The binder covered a mostly helical patch on an antibiotic biosynthesis monooxygenase from a Chloroflexota bacterium. Helices and adjoining loops presented a mixture of hydrophobic, polar and charged side chains, and the 84-residue minibinder lay across them with its β-strands and loops.

Target sequence: MAAQIVRVWGGFGTNDGVDRYCLEHFSNSVLPHLRSIDGFVEVKVMTRQSLGETEVVVATTWDSIESVKAFAGDDYEKAVVEPIVGQLLSRFDDRVAHFRVAVAASRAAT

Starting binder sequence: MLRRGNVEATVANELGPYYSFMVRFPPENGKREKIIMYFVDMDKPEKPQVLAAGVSEERKKIARELYEKLLKKALAEYEAELAQ

In silico complex, binder last:
């Protein structure tokens, strides 16, 4: 069983900036693009409150590192960030962590 | 929006001078939709960032033609707003 890769990116902003990132920017631009890449599996966009600001984390799951490279290029640890993001978030990762999935489980398939 | 057959070019998002253009090639014969993205600073429109991974050269040519037409229209509107 080949191990999937999880690519983790994050940033911080006001509640408004993060809401617009998730509901407008991500939905309109990021998600359609991700879905068009062979080997894209899923994405979770997660938020939490952190000391007076809102954190956002984007975790994308890929079939392989080659699929990640199809999205991010050969220098795949560099973040793929549209310039508009600087208008929505006060700070965000310019490099992206990648994890090989060691264990995955879910409730039984129906 | 501009269309050439079933290929669609849109402004996917915009804020200030930063525009994201999307050219969508719909799914065919079980193959997934393909998308080319153009990220443009409208104050420096000659230097787009282009994401076209996994897209054929033929489709890249089609996308560039649609993108350039759409950019021309969007840029005129953007510049008119600046002149106010």

All structures and outcomes described here were computed, and none was confirmed by experiment.

In the starting model, binder Leu15 and Tyr18 rested against target Ile84 and Gln87. In the middle of the site, binder Ile35 met target Pro32 and Ser36, while binder Met37 and Leu51 met target His33. Binder Arg32 and Lys34 formed salt bridges with target Asp38. Each mutant below was made from the best design so far, and every change refers to the binder.

Between the starting design and the Tyr18Trp/Glu33Lys/Ala53Ile mutant, the better predicted binder was the starting design, by a wide margin. Tyr18, on strand 3, had lain against target Pro83, Ile84 and Gln87. In the loops, Ala53 had touched target Ala70 and Glu33 had grazed target Ser36. The mutant could not be placed reliably, so crowding by the two larger side chains could not be distinguished from an effect of the charge reversal.

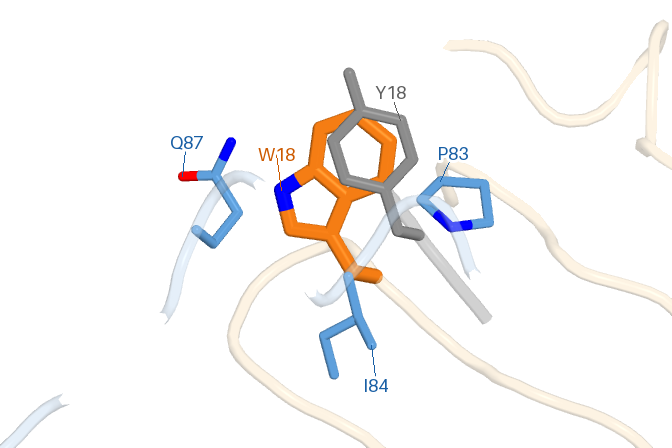
Tyr18Trp beside target Pro83, Ile84 and Gln87, with the old side chain in gray, the new one in orange and target residues in blue. Each close-up shows one of several predicted models, with close polar atoms joined by dashes; only those that persist from model to model count as bonds in the text.

The Leu15Met/Met37Val mutant was predicted to bind much more tightly than the starting design. On strand 2, Met15 kept leucine's contacts with target Ile84 and Leu88 and exchanged Gln87 for Arg20, a reach that suited its flexible, unbranched chain. On strand 4, Val37 only brushed target Ser29 and His33, where methionine had pressed against His33. Binder Ser20 moved its hydrogen bond from target Glu82 to Ser29, and binder Phe39 gained contact with target His25. The sheet seemed to have settled differently, although neither change could be credited alone. Both were carried forward.

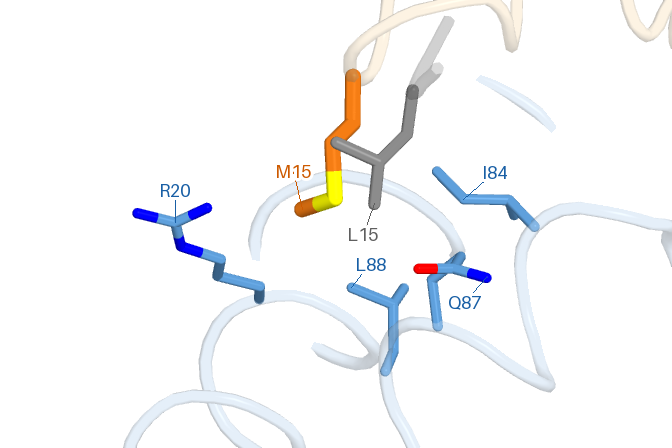
Leu15Met with target Arg20, Ile84, Gln87 and Leu88.

Met15Gln/Tyr18Ile/Arg32Trp was classed as sharply lowering predicted affinity, and it gave no dependable model of the complex. It put a polar amide where Met15 had met target Ile84 and Leu88, removed the ring beside target Pro83, and took away the charge that paired Arg32 with target Asp38. Any of these could have mattered.

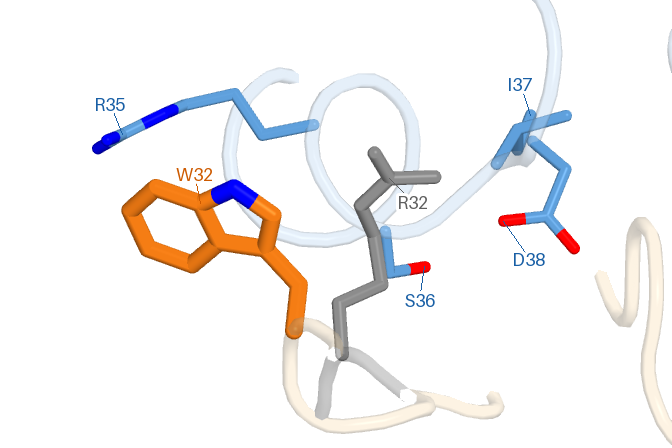
Arg32Trp, laid onto the earlier design's pose, with target Arg35, Ser36, Ile37 and Asp38.

Lys34Arg/Gly54Gln/Glu58Arg made binding stronger in the prediction. Arg34, on strand 4, preserved both the salt bridge to target Asp38 and the hydrogen bond to the backbone of target Ser36. Loop residue Gly54 had made no lasting contact, but glutamine lay against target Ile37, Asp38 and Ala70 and hydrogen-bonded to the Asp38 backbone. Position 58, in helix 1, had no stable contact before or after. The added reach of Gln54 was the most visible explanation, though it was not tested alone, and all three changes were kept.

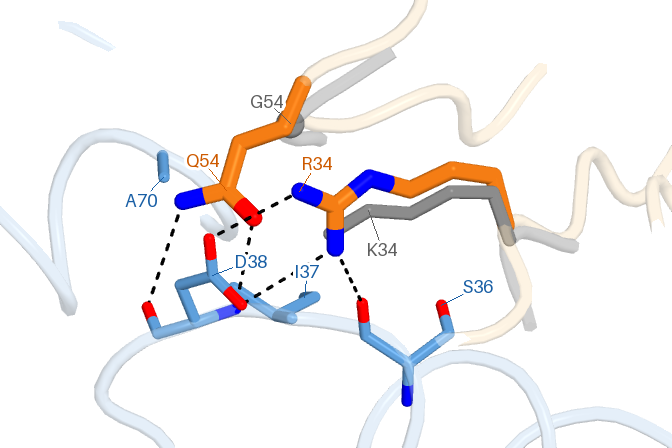
Lys34Arg and Gly54Gln with target Ser36, Ile37, Asp38 and Ala70.

With Ile35Val/Val37Leu/Gln49Ser, the design became a weaker predicted binder. On strand 4, shortening Ile35 by one carbon cost its contact with target Pro32 and its backbone hydrogen bond to target His33. On strand 5, Gln49 had touched target Pro83 and bonded to the backbone of Val81, and serine did neither. Leu37 added contact with target Ser29, apparently too little to compensate.

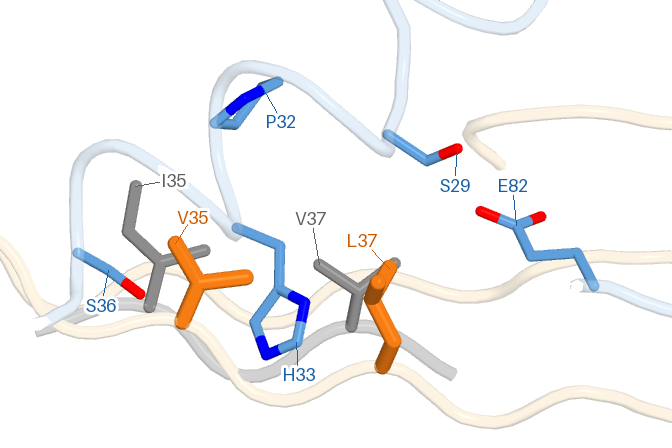
Ile35Val and Val37Leu with target Ser29, Pro32, His33 and Ser36.

Of Ala52Tyr/Gln54Met and the best design so far, the latter was by far the better predicted binder. Loop residue Ala52 had only just reached target His33, and a tyrosine ring may not have fitted there. Methionine resembled Gln54 in length but lacked an amide to offer the backbone of target Asp38. No reliable pose emerged to check either idea.

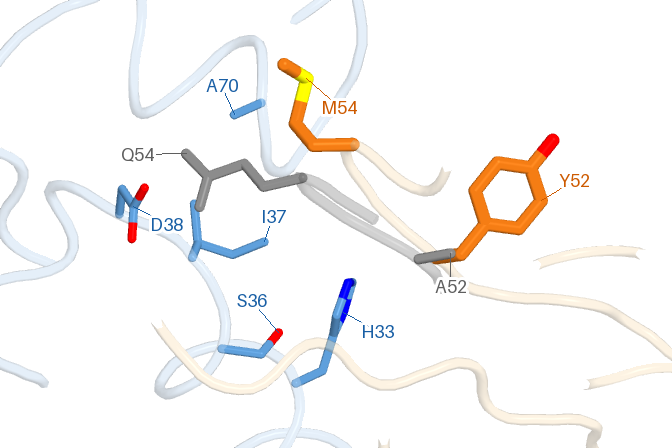
Gln54Met and Ala52Tyr with target His33, Ile37, Asp38 and Ala70.

The Ile35Met/Gln54Met mutant was expected to bind far less tightly, and its position on the target was also uncertain. Besides removing the Gln54 amide again, it replaced the branched isoleucine against target Pro32, His33 and Ser36 with a more flexible chain. Both side chains were hydrophobic, which suggested that this property alone was insufficient at one or both positions.

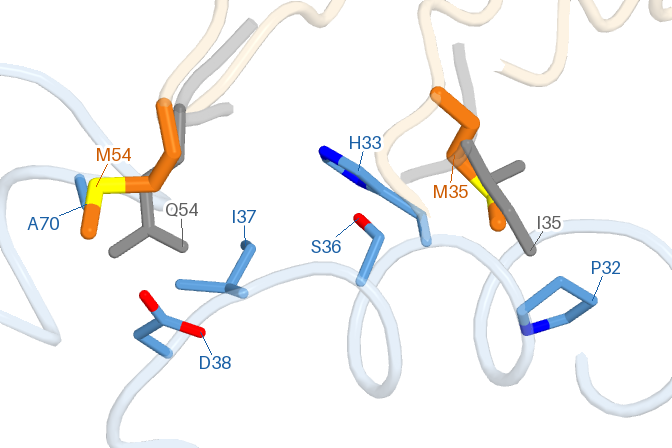
Ile35Met and Gln54Met with target Pro32, His33, Ser36, Ile37, Asp38 and Ala70.

Val37Ile/Phe39Ile lowered the computed affinity greatly. Ile37 touched target His33 just as valine had. Phe39, on the same strand, had spanned the gap from target His25 and Ser29 to Glu82 and Pro83, whereas isoleucine reached only the latter pair. Binder Asn13 also lost its hydrogen bond to target Asn28. The broad ring probably tied together two parts of the site that a shorter side chain could not.

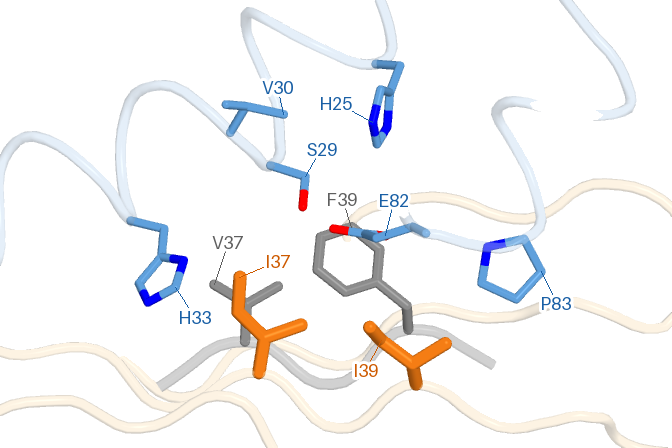
Phe39Ile and Val37Ile with target His25, Ser29, His33, Glu82 and Pro83.

According to the model, Arg32Pro/Ile35Gln would make binding much weaker. Arg32 had paired with target Asp38 and hydrogen-bonded to the backbone of target Arg35. Proline could supply neither side-chain interaction and would stiffen the loop, while glutamine brought a polar group to the position facing target Pro32. These remained chemical inferences because the mutant had no trustworthy pose.

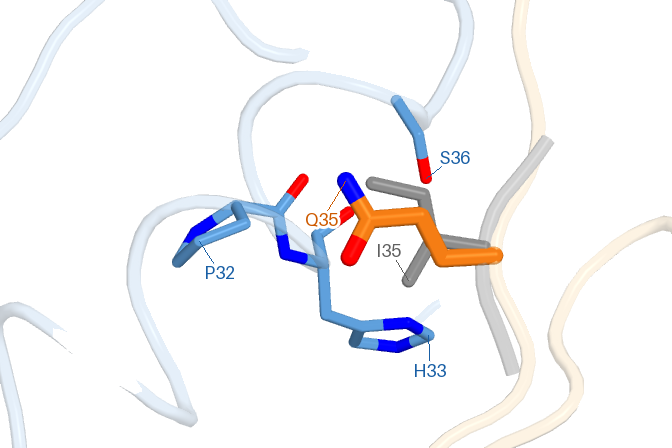
Ile35Gln, laid onto the earlier design's pose, with target Pro32, His33 and Ser36.

Once Arg34Leu/Phe39Lys/Gln49Phe was introduced, the design became a far weaker predicted binder with no settled position on the target. Leucine could not keep the salt bridge to target Asp38, lysine replaced the bridging ring with a charged chain, and phenylalanine lacked the amide that had faced target Val81. With three regions altered together, the result said little about any one of them.

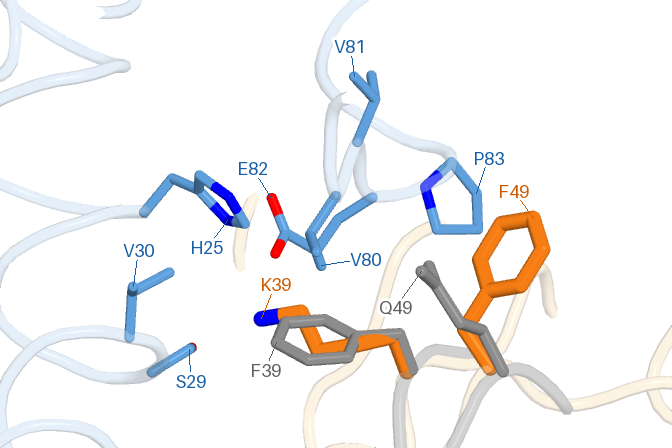
Phe39Lys and Gln49Phe, laid onto the earlier design's pose, with target His25, Ser29 and Val80 through Pro83.

Between Ile35Thr/Phe39Tyr and the best design so far, the prediction favored the existing design. Tyr39 retained the ring's contacts and added a hydrogen bond to target Ser29. Thr35 formed hydrogen bonds with target His33 and Ser36 but no longer touched Pro32, and binder Asn13 let go of target Asn28. The new polar interactions apparently did not repay the lost packing and the rearrangement along strand 2.

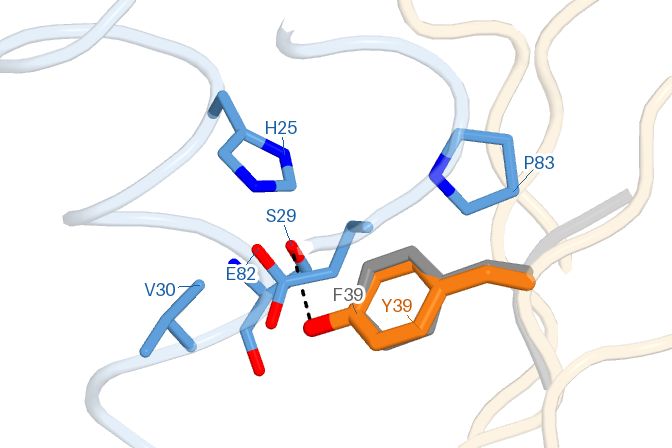
Phe39Tyr with target His25, Ser29, Glu82 and Pro83.

The Arg32Leu/Ile35Val/Leu51Phe mutant was modelled as binding much less tightly. Leu32 still touched target Asp38, but without the salt bridge or the hydrogen bond to the target Arg35 backbone. Val35 kept only target Ser36, losing Pro32 and His33. On strand 5, Phe51 met the same target residues as leucine, His33 and Val80, so the visible losses pointed mainly to positions 32 and 35.

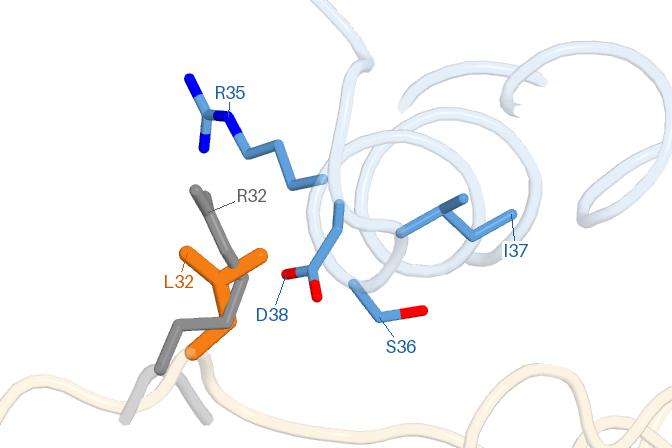
Arg32Leu with target Arg35, Ser36, Ile37 and Asp38.

Ile35Asn/Leu51Asn was classed as strongly reducing predicted affinity, and the complex could not be modelled with confidence. Both original side chains had rested against target His33 from neighboring strands. Small amides would offer less nonpolar surface and be costly to withdraw from water, a plausible reason for the loss.

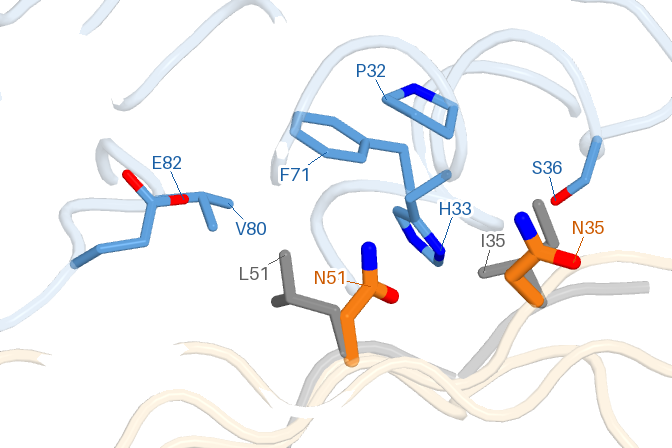
Ile35Asn and Leu51Asn, laid onto the earlier design's pose, with target Pro32, His33, Ser36 and Val80.

On the prediction, Glu33Ala/Ala52Asp/Gln54Val would weaken binding greatly. Glu33 and Ala52 had made only glancing contacts, with target Ser36 and His33 respectively. Valine lacked the reach and amide of Gln54, and Asp52 added a negative charge to a loop lying near target Asp38. Either could have hurt, but no credible pose was available to separate them.

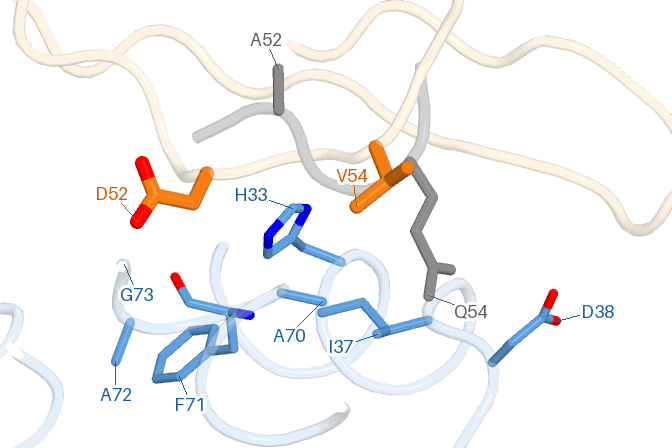
Gln54Val and Ala52Asp, laid onto the earlier design's pose, with target His33, Ile37, Asp38 and Ala70.

With Asn6Gly/Gln49Tyr, the design became a tighter predicted binder. Tyr49 gave up glutamine's hydrogen bond to the target Val81 backbone and instead lay along target Val80, Val81, Glu82 and Pro83. Binder Tyr18 and Phe39 no longer touched Pro83. Loop position 6 made no persistent contact in either form, so the wide footprint of the new ring was the likelier cause, though an indirect effect of glycine remained possible. Both changes were carried forward.

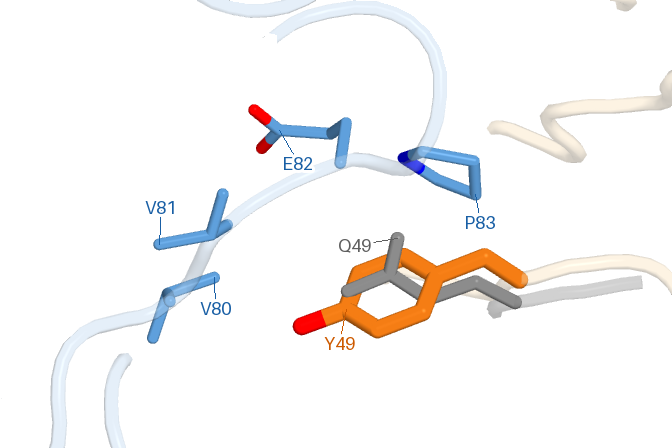
Gln49Tyr with target Val80, Val81, Glu82 and Pro83.

Of Glu33His/Ile35Val/Val37Ile and the new best design so far, the mutant was much the poorer predicted binder. Binder His33 skimmed target Ser36 as glutamate had. Val35 again lost target Pro32 and His33, and although Ile37 made firmer contact with target His33, binder Met22 lost target Ser29. A larger residue at position 37 did not seem to make up for a smaller one at 35.

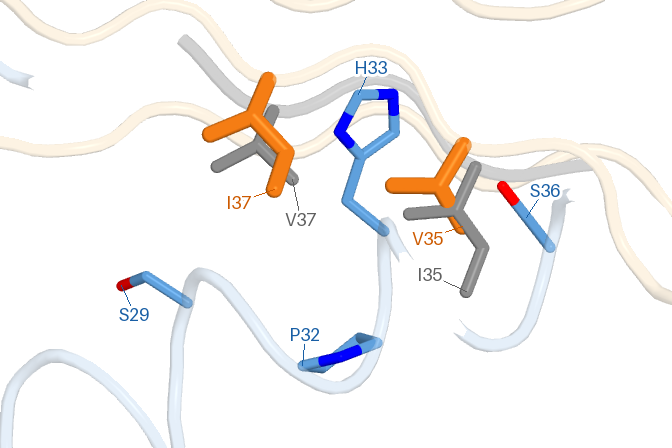
Ile35Val and Val37Ile with target Ser29, Pro32, His33 and Ser36.

The Arg32Asn/Ile35Thr mutant was predicted to bind far less tightly and could not be positioned reliably. Neutral asparagine could not form a salt bridge with target Asp38, and threonine reduced the nonpolar surface facing target Pro32. Ile35Thr had accompanied a milder loss earlier, hinting that Arg32 mattered here, although the two mutants differed in other ways.

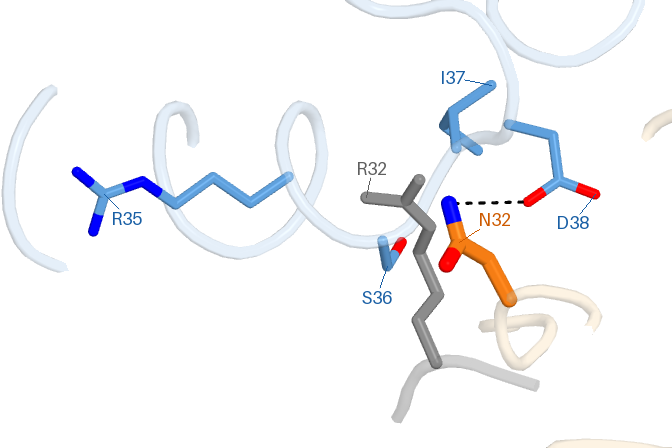
Arg32Asn with target Arg35, Ser36, Ile37 and Asp38.

Ala12Met/Ser20Gln/Tyr49Phe left predicted affinity about the same and was not carried forward. Phe49 covered the same four target residues as tyrosine, suggesting that the ring mattered more than the hydroxyl, and that Phe49 had not been the main problem in Arg34Leu/Phe39Lys/Gln49Phe. Met12, on strand 2, only grazed target Asn28 and Ser29, while Gln20, on strand 3, touched Ser29 without serine's hydrogen bond. Binder Glu14 gained hydrogen bonds to target His25 and Ser29 as binder Asn13 lost its bond to Asn28, perhaps an even exchange.

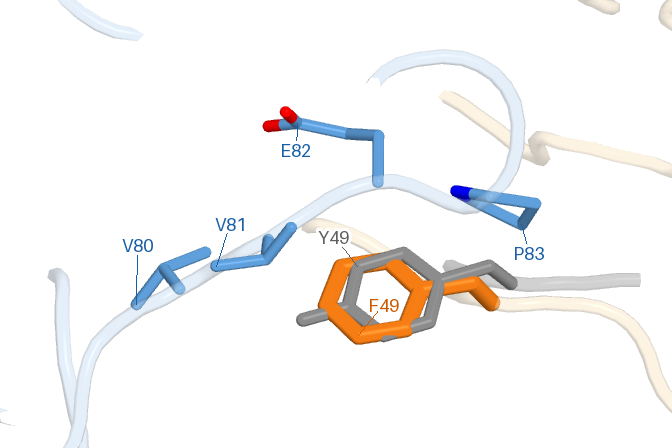
Tyr49Phe with target Val80, Val81, Glu82 and Pro83.

Met22Arg/Leu51Ile made binding much weaker in the prediction and left the pose unresolved. Met22, on strand 3, had rested on target Ser29 and Pro32, neither of which offered an opposite charge for arginine. Isoleucine moved the branch of Leu51 closer to the backbone and may have altered its fit against target His33. The two effects could not be separated.

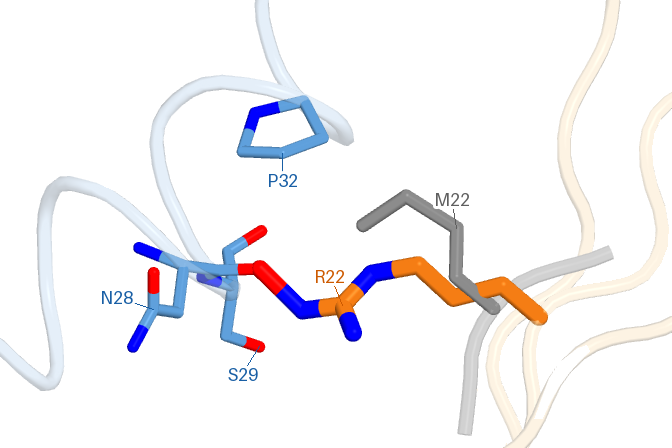
Met22Arg, laid onto the earlier design's pose, with target Asn28, Ser29 and Pro32.

The best design overall carried Asn6Gly/Leu15Met/Lys34Arg/Met37Val/Gln49Tyr/Gly54Gln/Glu58Arg. It was predicted to bind far better than the starting design, and its interface was modelled with confidence.

Final binder sequence: MLRRGGVEATVANEMGPYYSFMVRFPPENGKRERIIVYFVDMDKPEKPYVLAAQVSERRKKIARELYEKLLKKALAEYEAELAQ

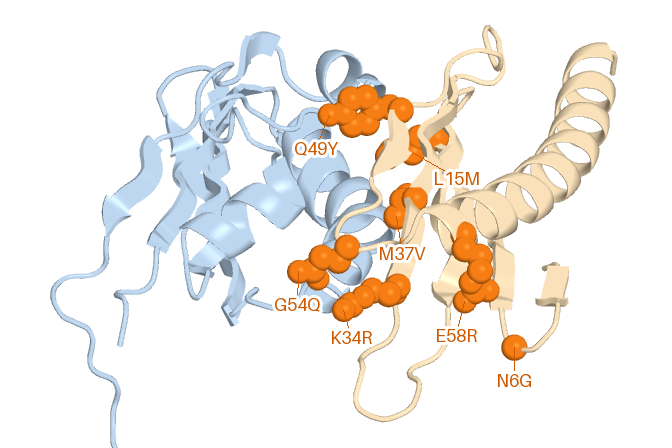
The whole final complex, with the target in pale blue, the binder in pale orange and the side chains that differ from the start as orange spheres.

Because changes always came in groups, this target's preferences were inferred from recurring patterns. At the center, the predictions favored isoleucine at binder position 35 against target Pro32, His33 and Ser36, flanked by hydrophobic Met22 and Leu51 and a small valine at 37. They favored aromatic rings at binder position 39, spanning target His25, Ser29 and Glu82, and at 49, where tyrosine or phenylalanine covered target Val80 through Pro83. At one edge, they favored methionine at binder position 15, reaching from target Arg20 to Ile84 and Leu88, with Tyr18 alongside. At the other, they favored positive charges at binder positions 32 and 34 for target Asp38, and glutamine at 54 to bond with its backbone.

The predictions disfavored every mutant that replaced Ile35, even with valine, as well as those that removed a charge facing target Asp38, the Phe39 ring or the Gln54 amide. Mutants that enlarged binder position 37 or 52, or put polar groups at 22 or 51, also fared poorly. The designs they favored kept this central packing and extended their reach onto the target's neighboring loops.